# Fitting a minibinder to a helical face of a glycosyltransferase

The surface we are looking at belongs to a WecB/TagA/CpsF family glycosyltransferase from Alteromonadales. It is largely helical, with exposed hydrophobic side chains among lysines and arginines, and a 92-residue minibinder covers it.

Target sequence: MQDINKVRMMGCPCFAATESTLEKQLMYFVENKIHGYSVAINAEKIQSYKSNIELRKVIDNSLYPYPDGAGAVLAIKWLHNLVSEKINMPIRVLEIANKNKLKVFIIGAEADVHNKSISIIKERYPDIIIVGNMHGYNSEDDMVLAVSQAKPQFIMLAMGSPRQELFANKLIEFTKSGFAVGCGGALDIIAGNLKRAPDFYINNNLEWLYRLVQEPWRWKRQLFLPVFFIKLSFLKIINNLKKFNRFMV

Starting binder: SAAAVREQARLQRRYDALWRRLETITPSGLLQLAEDFVEFLDRFLDHGYAVPDAVEAAGGPDEDEIAVQANQARLIGQIMEFHAEYLRKLNA

The predicted pose of the binder on its target:
């Protein structure tokens, strides 16, 4: 059942995740005590998968590689004809944990940001069970021991990439329990220290424009996708031509 | 940087050679040309598109780096042209 919607894009695994399927999948992990960590998959990770050995190991060891960005969603649709959605995993994990009264351990950010975010999370998600929390500047051994003792169902890691994924793998290999989620700057956003685009831009699907105006040198990242899809087009052509040639052998 | 300029020039020379092959391509050569173009695209995506960590840390490129990026943008347009012409030859 779980592998039905797990697909490969240039070798990179990813679930065709949607909001409607995500809660079922995460609750399945909780109910069956399946341990692991998630990895956000974007077009850049798909492109780098074969050539970046460390990235490939992190993705291959992950329990739940999920689509993060328009490139991954479109690649899943184009290569496999499956619908998927960009997932705001940190927020969805909090919502699922609140709804189902799950045990969560929260790690990351600077101490002030961490403490503010914990207070806000408790206020917004009153049914979540926070079994522990530690800011991101604790030693990794201390964090591993604390998580191991608290036995959370979800572990939120706001340590930034690639550190959070490397730590997630180390943590889960030691604890052999729980589901770890990389959160990036989500605690900073919750604490109000990192601005989200104004509601006008978010509500009109213009958040990408807001970020481009703030950092205009990132224009190359907007053009990454067309070139990436040209590569996908040629890979499909090559596969079709090779199938014909192998038939004629 | 000097390394970035050299890589840009290597990518441009590789593109020009691939384009010349496309102009005179026969049906029997289309598979190998597509494979060679994918290898070119992999190099472009892995090297010609990266923002150096130092530029990211500095909050963006200086004037000289912007000029290098303009040449990279021109190559993207050429890649789109190759894609369109390859498809035309494939369907002919």
């Amino acid at each position: 059942m779980q592998d039905i919607n797990k697909v490969r894009m240039m070798g990179c695994p990813c679930f065709a995740a949607t909001e409607s399927t995500l809660e079922k999948q995460l609750m399945y992990f909780v109910e069956n005590k399946i341990h692991g960590y998630s990895v956000a998959i974007n077009a850049e990770k798909i492109q780098s998968y074969k050539s970046n050995i460390e990235l490939r190991k992190v993705i291959d060891n992950s329990l739940y590689p999920y689509p993060d960005g328009a490139g991954a969603v479109l690649a899943i649709k184009w290569l496999h004809n499956l619908v998927s959605e960009k997932i705001n995993m940190p927020i969805r994990v909090l919502e699922i944990a609140n709804k189902n009264k799950l045990k969560v351990f929260i790690i990351g950010a600077e101490a002030d940001v961490h403490n503010k975010s914990i207070s806000i999370i408790k206020e917004r998600y009153p049914d979540i069970i926070i079994v522990g929390n530690m800011h991101g500047y604790n030693s990794e051994d201390d964090m591993v021991l604390a998580v191991s003792q608290a036995k959370p169902q979800f572990i939120m890691l706001a340590m930034g990439s690639p550190r959070q994924e490397l730590f997630a793998n180390k943590l889960i290999e030691f604890t052999k329990s729980g589901f770890a989620v990389g959160c990036g700057g989500a605690l900073d956003i919750i604490a109000g220290n990192l601005k989200r685009a104004p509601d006008f831009y978010i509500n009109n699907n213009l958040e990408w424009l807001y970020r481009l105006v703030q950092e205009p040198w990132r224009w190359k990242r907007q053009l990454f996708l067309p070139v990436f899809f040209i590569k996908l087009s040629f890979l499909k052509i090559i596969n079709n031509l090779k199938k014909f040639n192998r038939f004629m052998v | 940087s000097a390394a970035a300029v050299r890589e840009q020039a290597r990518l441009q020379r590789r593109y020009d050679a691939l384009w010349r092959r496309l102009e005179t391509i026969t049906p029997s050569g289309l598979l190998q040309l597509a494979e060679d173009f994918v290898e070119f695209l992999d190099r472009f995506l892995d090297h010609g598109y990266a923002v150096p960590d130092a530029v990211e840390a500095a909050g963006g490129p200086d004037e000289d780096e912007i000029a290098v990026q303009a040449n990279q943008a021109r190559l993207i347009g050429q890649i789109m042209e190759f894609h369109a012409e390859y498809l035309r030859k494939l369907n002919a």

The binder's second and third helices lie along the target from Trp217 to Lys242, and the second also reaches Gln47. All the structures are computed, and every verdict rests on a prediction about the interface, with no affinity measured. Each trial mutates the binder and is compared with the working design, our best so far.

## Leucine 31 to tyrosine

Predicted affinity is essentially unchanged. Like leucine, the ring rests against the target's Ile238, Leu241 and Lys242, though the binder's Glu35 loses its salt bridge to Lys242. We keep the starting design.

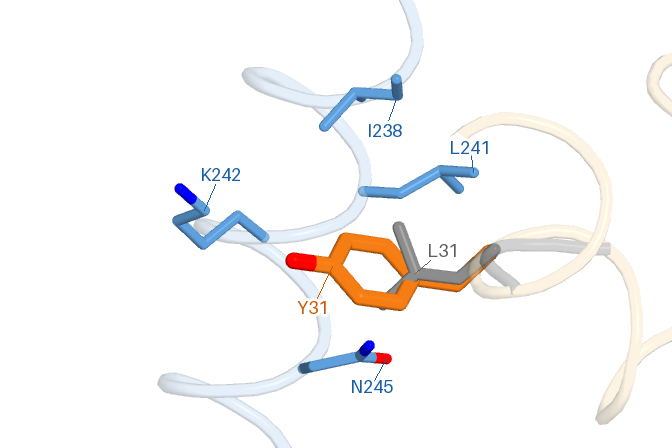
Leucine 31 to tyrosine beside Ile238, Leu241 and Lys242, with the old side chain gray, the new one orange and the target blue. Dashes in these pictures mark polar contacts in a single prediction; the text follows the consensus of the predictions, so the two can differ.

## Leucine 31 to lysine, glutamate 35 to glutamine, phenylalanine 37 to proline, phenylalanine 44 to tyrosine

This is a far poorer predicted binder, with no reliable placement on the target. The original second-helix residues touch the target's Val227, Phe234, Ile238, Leu241 and Lys242. Proline may disrupt the helix, and lysine may be repelled by Lys242, but we cannot separate the causes.

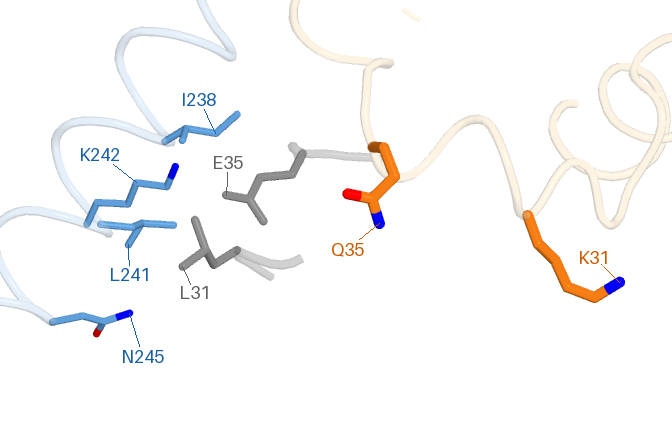
Leucine 31 to lysine and glutamate 35 to glutamine, laid onto the earlier pose near Ile238, Leu241 and Lys242.

## Glutamate 56 to aspartate

The predicted effect is neutral. The shorter acid loses the salt bridge to the target's Arg218, and the binder's Tyr49 and Gln69 also shed contacts. That bridge appears dispensable, and the working design stands.

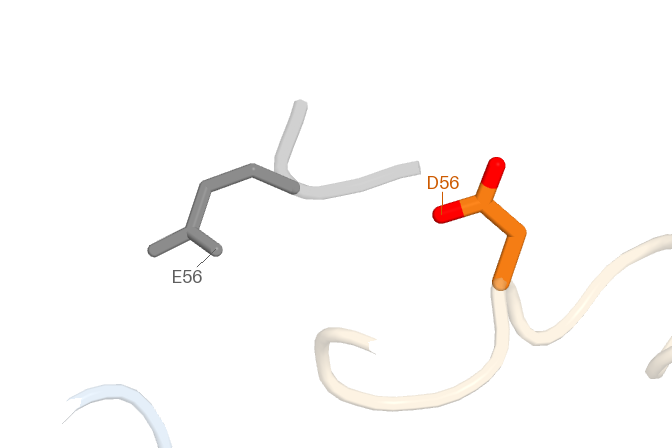
Glutamate 56 to aspartate, with the old binder laid onto the new pose and no target residue close enough to draw.

## Leucine 31 to methionine, phenylalanine 37 to tyrosine, aspartate 46 to glutamate, leucine 90 to lysine

Predicted affinity is much lower, and no dependable pose emerges. Originally, Asp46 hydrogen-bonds to the target's Gln47, while the others cover hydrophobic residues including Phe234, Ile237 and Ile238. Adding a hydroxyl and a charge there may be costly, though no mutation is tested alone.

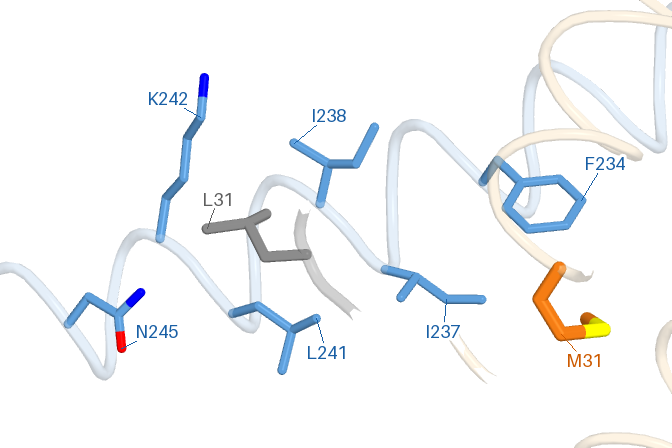
Leucine 31 to methionine, laid onto the earlier pose near Ile238, Leu241 and Lys242.

## Proline 52 to leucine

This mutation is predicted to improve binding. Proline makes no lasting contact, whereas leucine nestles against the target's Phe224 and the long side chains of Lys220 and Arg221. The binder's Phe44 also reaches Phe224, and its Tyr49 trades Lys220 and Leu223 for Glu44 and Gln47.

Leucine probably supplies both nonpolar packing and a more regular second helix. This becomes the working design, in which the binder's Glu56 pairs with the target's Arg221.

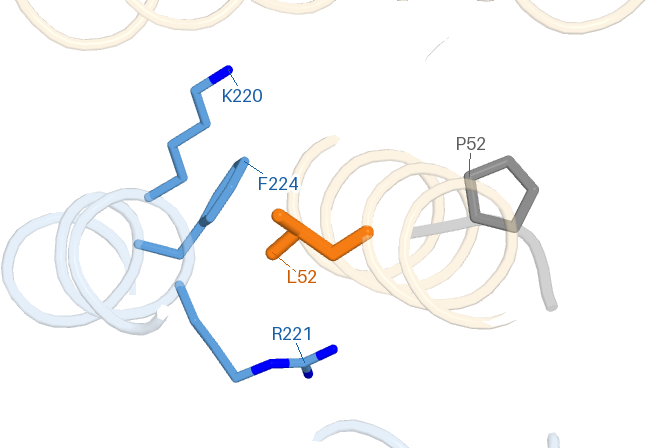
Proline 52 to leucine beside Lys220, Arg221 and Phe224, with the old binder laid onto the new pose.

## Glutamate 35 to alanine

Predicted binding holds steady. Alanine gives up the salt bridge to the target's Lys242 and only grazes Ile238. Exposed ion pairs compete with water, which may explain the indifference. We retain glutamate.

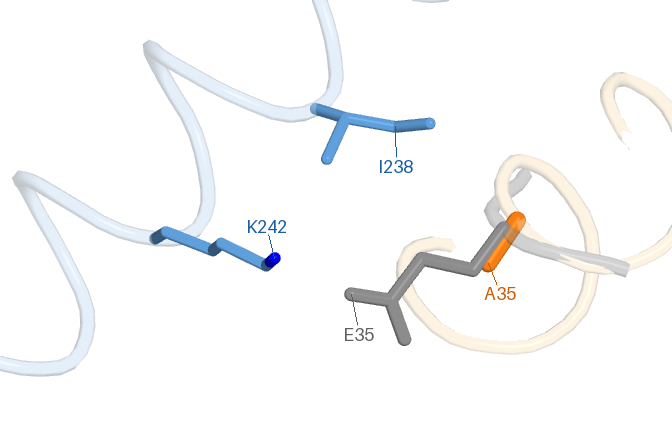
Glutamate 35 to alanine beside Ile238 and Lys242.

## Valine 38 to leucine, tyrosine 49 to phenylalanine, glutamine 69 to threonine, leucine 90 to isoleucine

Together these leave predicted affinity about level. On the target, Leu38 exchanges Phe234 for Ile238, Thr69 swaps a hydrogen bond to Lys220 for contact with Trp217, and Ile90 moves from Ile237 to Leu241. Phe49 keeps tyrosine's partners, suggesting the hydroxyl matters little. None is carried forward.

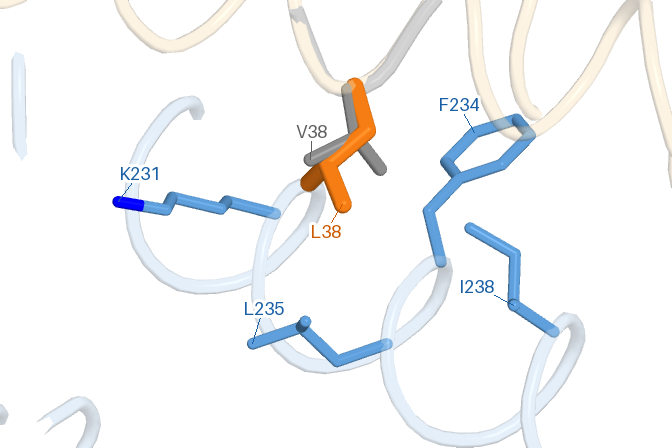
Valine 38 to leucine among Lys231, Phe234, Leu235 and Ile238.

## Phenylalanine 44 to valine, tyrosine 49 to phenylalanine, leucine 52 to phenylalanine, glutamine 72 to asparagine

The predicted effect is negative. Val44 no longer reaches the target's Val227, Phe49 leaves Phe224, and the binder's Asp46 loses its hydrogen bond to Gln47. Phe52 keeps leucine's partners and Asn72 settles against Phe224, so the cost may lie in those other losses.

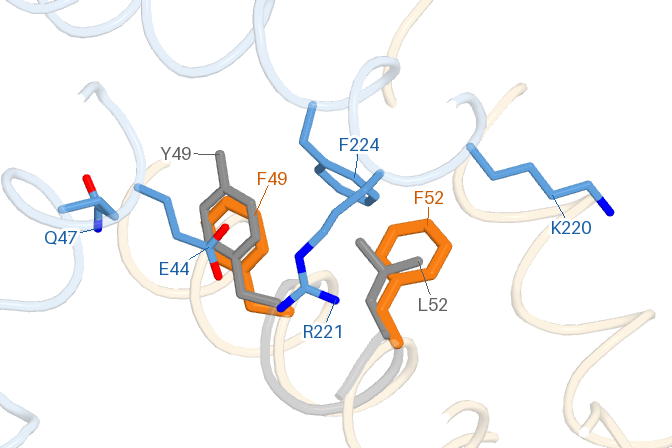
Tyrosine 49 to phenylalanine and leucine 52 to phenylalanine near Glu44, Gln47, Arg221 and Phe224.

## Leucine 52 to tyrosine

Predicted affinity is lower. Tyrosine still meets the target's Lys220 and Arg221 but loses Phe224. Its long, polar-tipped ring apparently fits here less well than leucine, which stays.

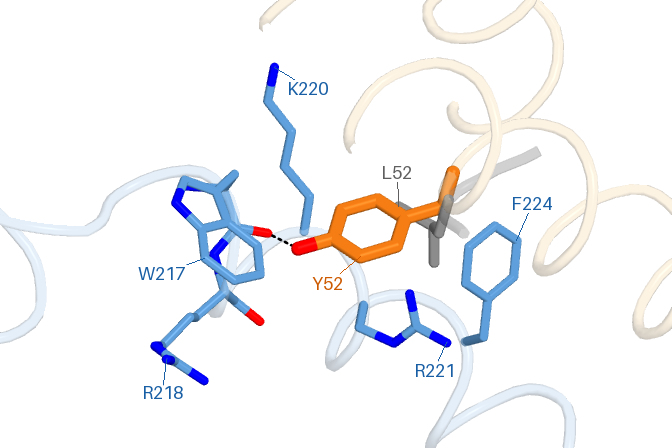
Leucine 52 to tyrosine near Lys220, Arg221 and Phe224.

## Leucine 30 to phenylalanine, leucine 31 to isoleucine, leucine 52 to tyrosine, glutamate 56 to arginine

This set is predicted to impair binding. Position 30 still just brushes the target's Leu241, Ile31 loses Ile238, and Tyr52 leaves Lys220 and Phe224 for Trp217. Reversing the charge at 56 removes the bridge to Arg221. Tyr52 is unfavorable alone, so the others need not be responsible.

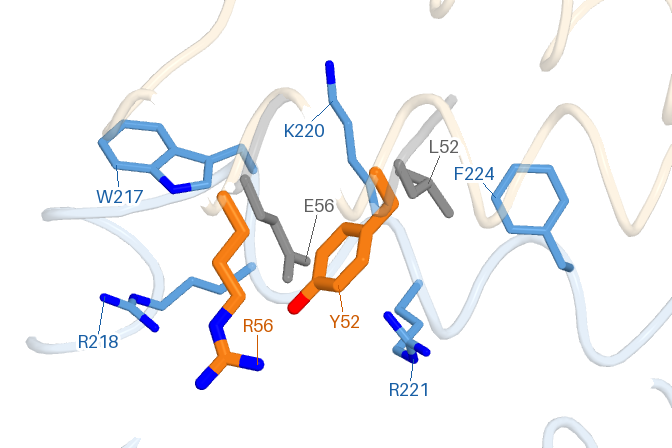
Leucine 52 to tyrosine and glutamate 56 to arginine near Trp217, Arg221 and Phe224.

## Alanine 34 to tryptophan, phenylalanine 37 to tyrosine, leucine 52 to tyrosine, glutamate 56 to tyrosine

The predicted effect is strongly negative, and the binder's position becomes uncertain. Ala34 and Phe37 originally sit against the target's Phe234, where tryptophan may be too bulky. The variant also replaces both Leu52 and the acid that pairs with Arg221, so the cause remains open.

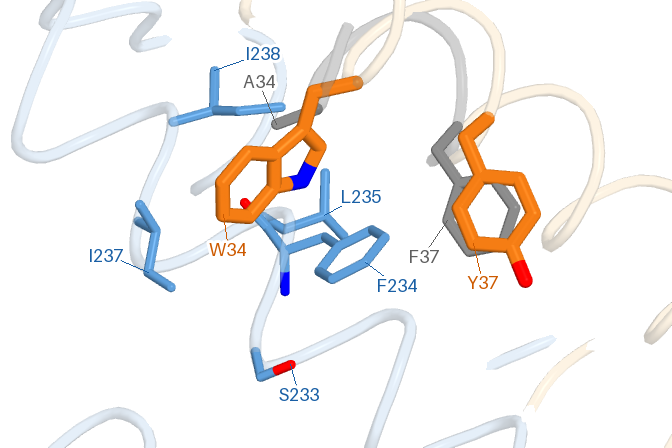
Alanine 34 to tryptophan and phenylalanine 37 to tyrosine near Phe234, Ile237 and Ile238.

## Leucine 30 to alanine, leucine 31 to isoleucine, tyrosine 49 to leucine, glutamate 56 to arginine

We get a poorer predicted binder. Ala30 drops away from the target, Ile31 loses Ile238, and Leu49 keeps Glu44 but loses Gln47 and Phe224. Arg56 leans on Trp217 instead of pairing with Arg221. The binder's Tyr86 and Leu90 also leave Ile237, so thinner packing overall is a plausible explanation.

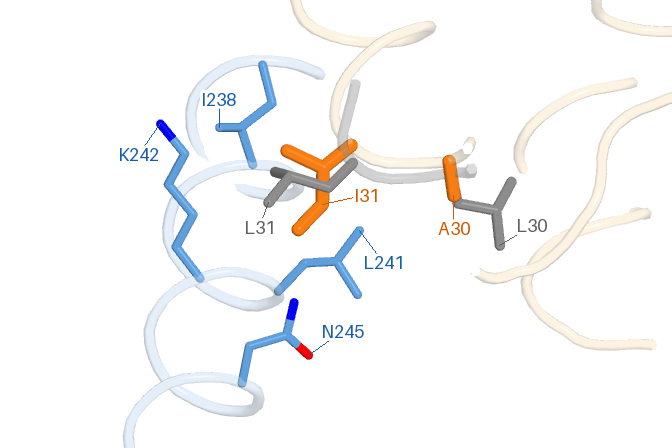
Leucine 31 to isoleucine and leucine 30 to alanine near Ile238, Leu241 and Lys242.

## Alanine 34 to valine, valine 38 to alanine, leucine 41 to phenylalanine, leucine 52 to glutamine

Here predicted affinity is lower. Val34 keeps alanine's partners and Phe41 adds the target's Val227 and Phe234, but Ala38 loses Lys231, Phe234 and Leu235. Gln52 hydrogen-bonds to the Trp217 backbone while giving up Phe224. The new contacts seemingly fail to repay the lost packing.

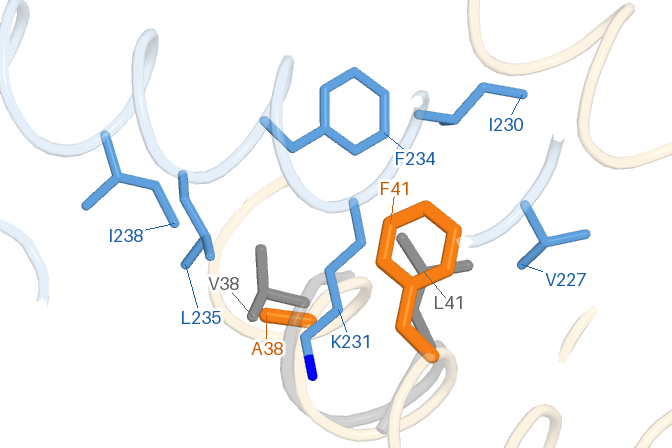
Leucine 41 to phenylalanine and valine 38 to alanine near Ile230, Lys231, Phe234 and Leu235.

## Glutamine 72 to asparagine

Predicted binding hardly moves. This third-helix glutamine only skims the target's Phe224, and the shorter asparagine makes no lasting contact. There seems little to lose, and glutamine stays.

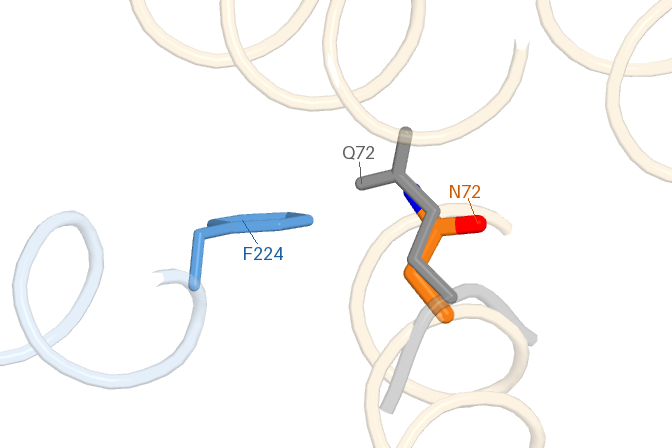
Glutamine 72 to asparagine near Phe224.

## Alanine 34 to methionine

The predicted effect is again neutral. Methionine keeps the target's Phe234 and Ile238 and adds Ile237, but the binder's Leu31, His83 and Tyr86 lose contacts. Gains and losses may cancel, and we keep alanine.

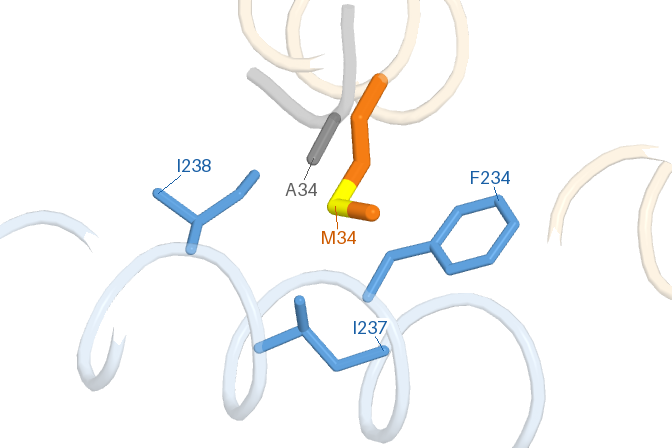
Alanine 34 to methionine among Phe234, Ile237 and Ile238.

## Leucine 31 to tyrosine, isoleucine 66 to arginine, isoleucine 76 to glutamate, methionine 80 to lysine

This is a better predicted binder, and it becomes the working design. Tyr31 keeps leucine's partners, and position 66 has no lasting target contact before or after. Glu76 retains the target's Val227 but loses Leu223 and Phe224, while Lys80 only grazes Ile230, which methionine covers, and Pro226.

The contacts do not explain the gain. Tyr31 alone is neutral in the starting design, which hints at the newly charged third helix, but no single mutation earns the credit.

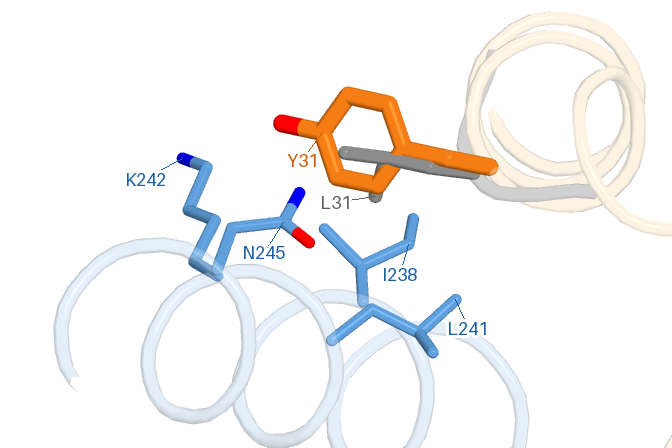
Leucine 31 to tyrosine beside Ile238, Leu241 and Lys242.

## Alanine 34 to asparagine

Predicted affinity stays about the same. Asparagine keeps contact with the target's Phe234 and Ile238 and adds a hydrogen bond to the Phe234 backbone, perhaps only repaying the cost of shedding water. Alanine remains.

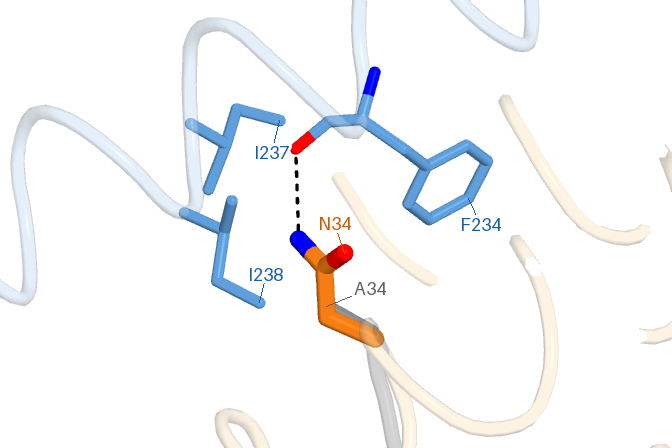
Alanine 34 to asparagine beside Phe234, Ile237 and Ile238.

## What this target wants from a binder

The best design overall carries Tyr31, Leu52, Arg66, Glu76 and Lys80. It is a far better predicted binder than the start, with a confidently modelled interface.

Final binder: SAAAVREQARLQRRYDALWRRLETITPSGLYQLAEDFVEFLDRFLDHGYAVLDAVEAAGGPDEDERAVQANQARLEGQIKEFHAEYLRKLNA

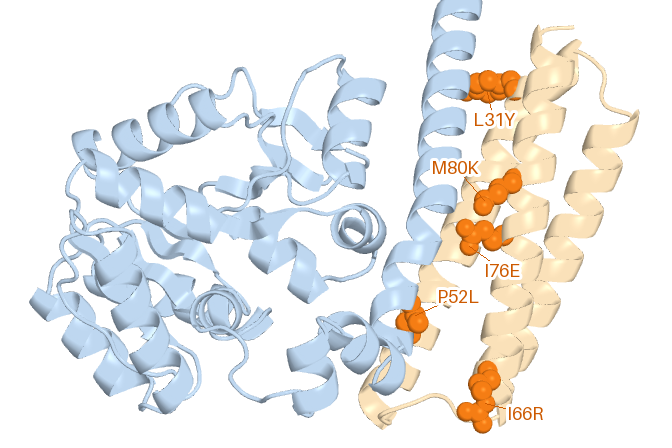
The final complex, with the target pale blue, the binder pale orange and side chains that differ from the start as orange spheres.

The predictions favor a largely nonpolar stripe along the second helix. Leucine or tyrosine at 31 covers the target's Ile238 and Leu241; Phe37, Val38 and Leu41 cover Ile230 through Leu235; and Phe44, Leu45 and an aromatic ring at 49 gather around Phe224 and Val227. The clearest single preference is leucine at 52, against the target's Lys220, Arg221 and Phe224.

From the third helix, Phe82, His83, Tyr86 and Leu90 complete the cover over Phe234 and Ile237, while charges at 66, 76 and 80 are accepted as a group. The binder's Asp42 and Asp46 meet the target's Gln47, and Asp42 also pairs with Lys231, although their individual value is untested. The salt bridges tested singly, from 35 and 56, appear optional, and position 34 tolerates alanine, methionine or asparagine.

The predictions argue against proline or tyrosine at 52. More tentatively, since the evidence comes from combined mutations, they disfavor smaller side chains at 38, 44 and 49, tryptophan at 34, proline or tyrosine at 37, and arginine at 56.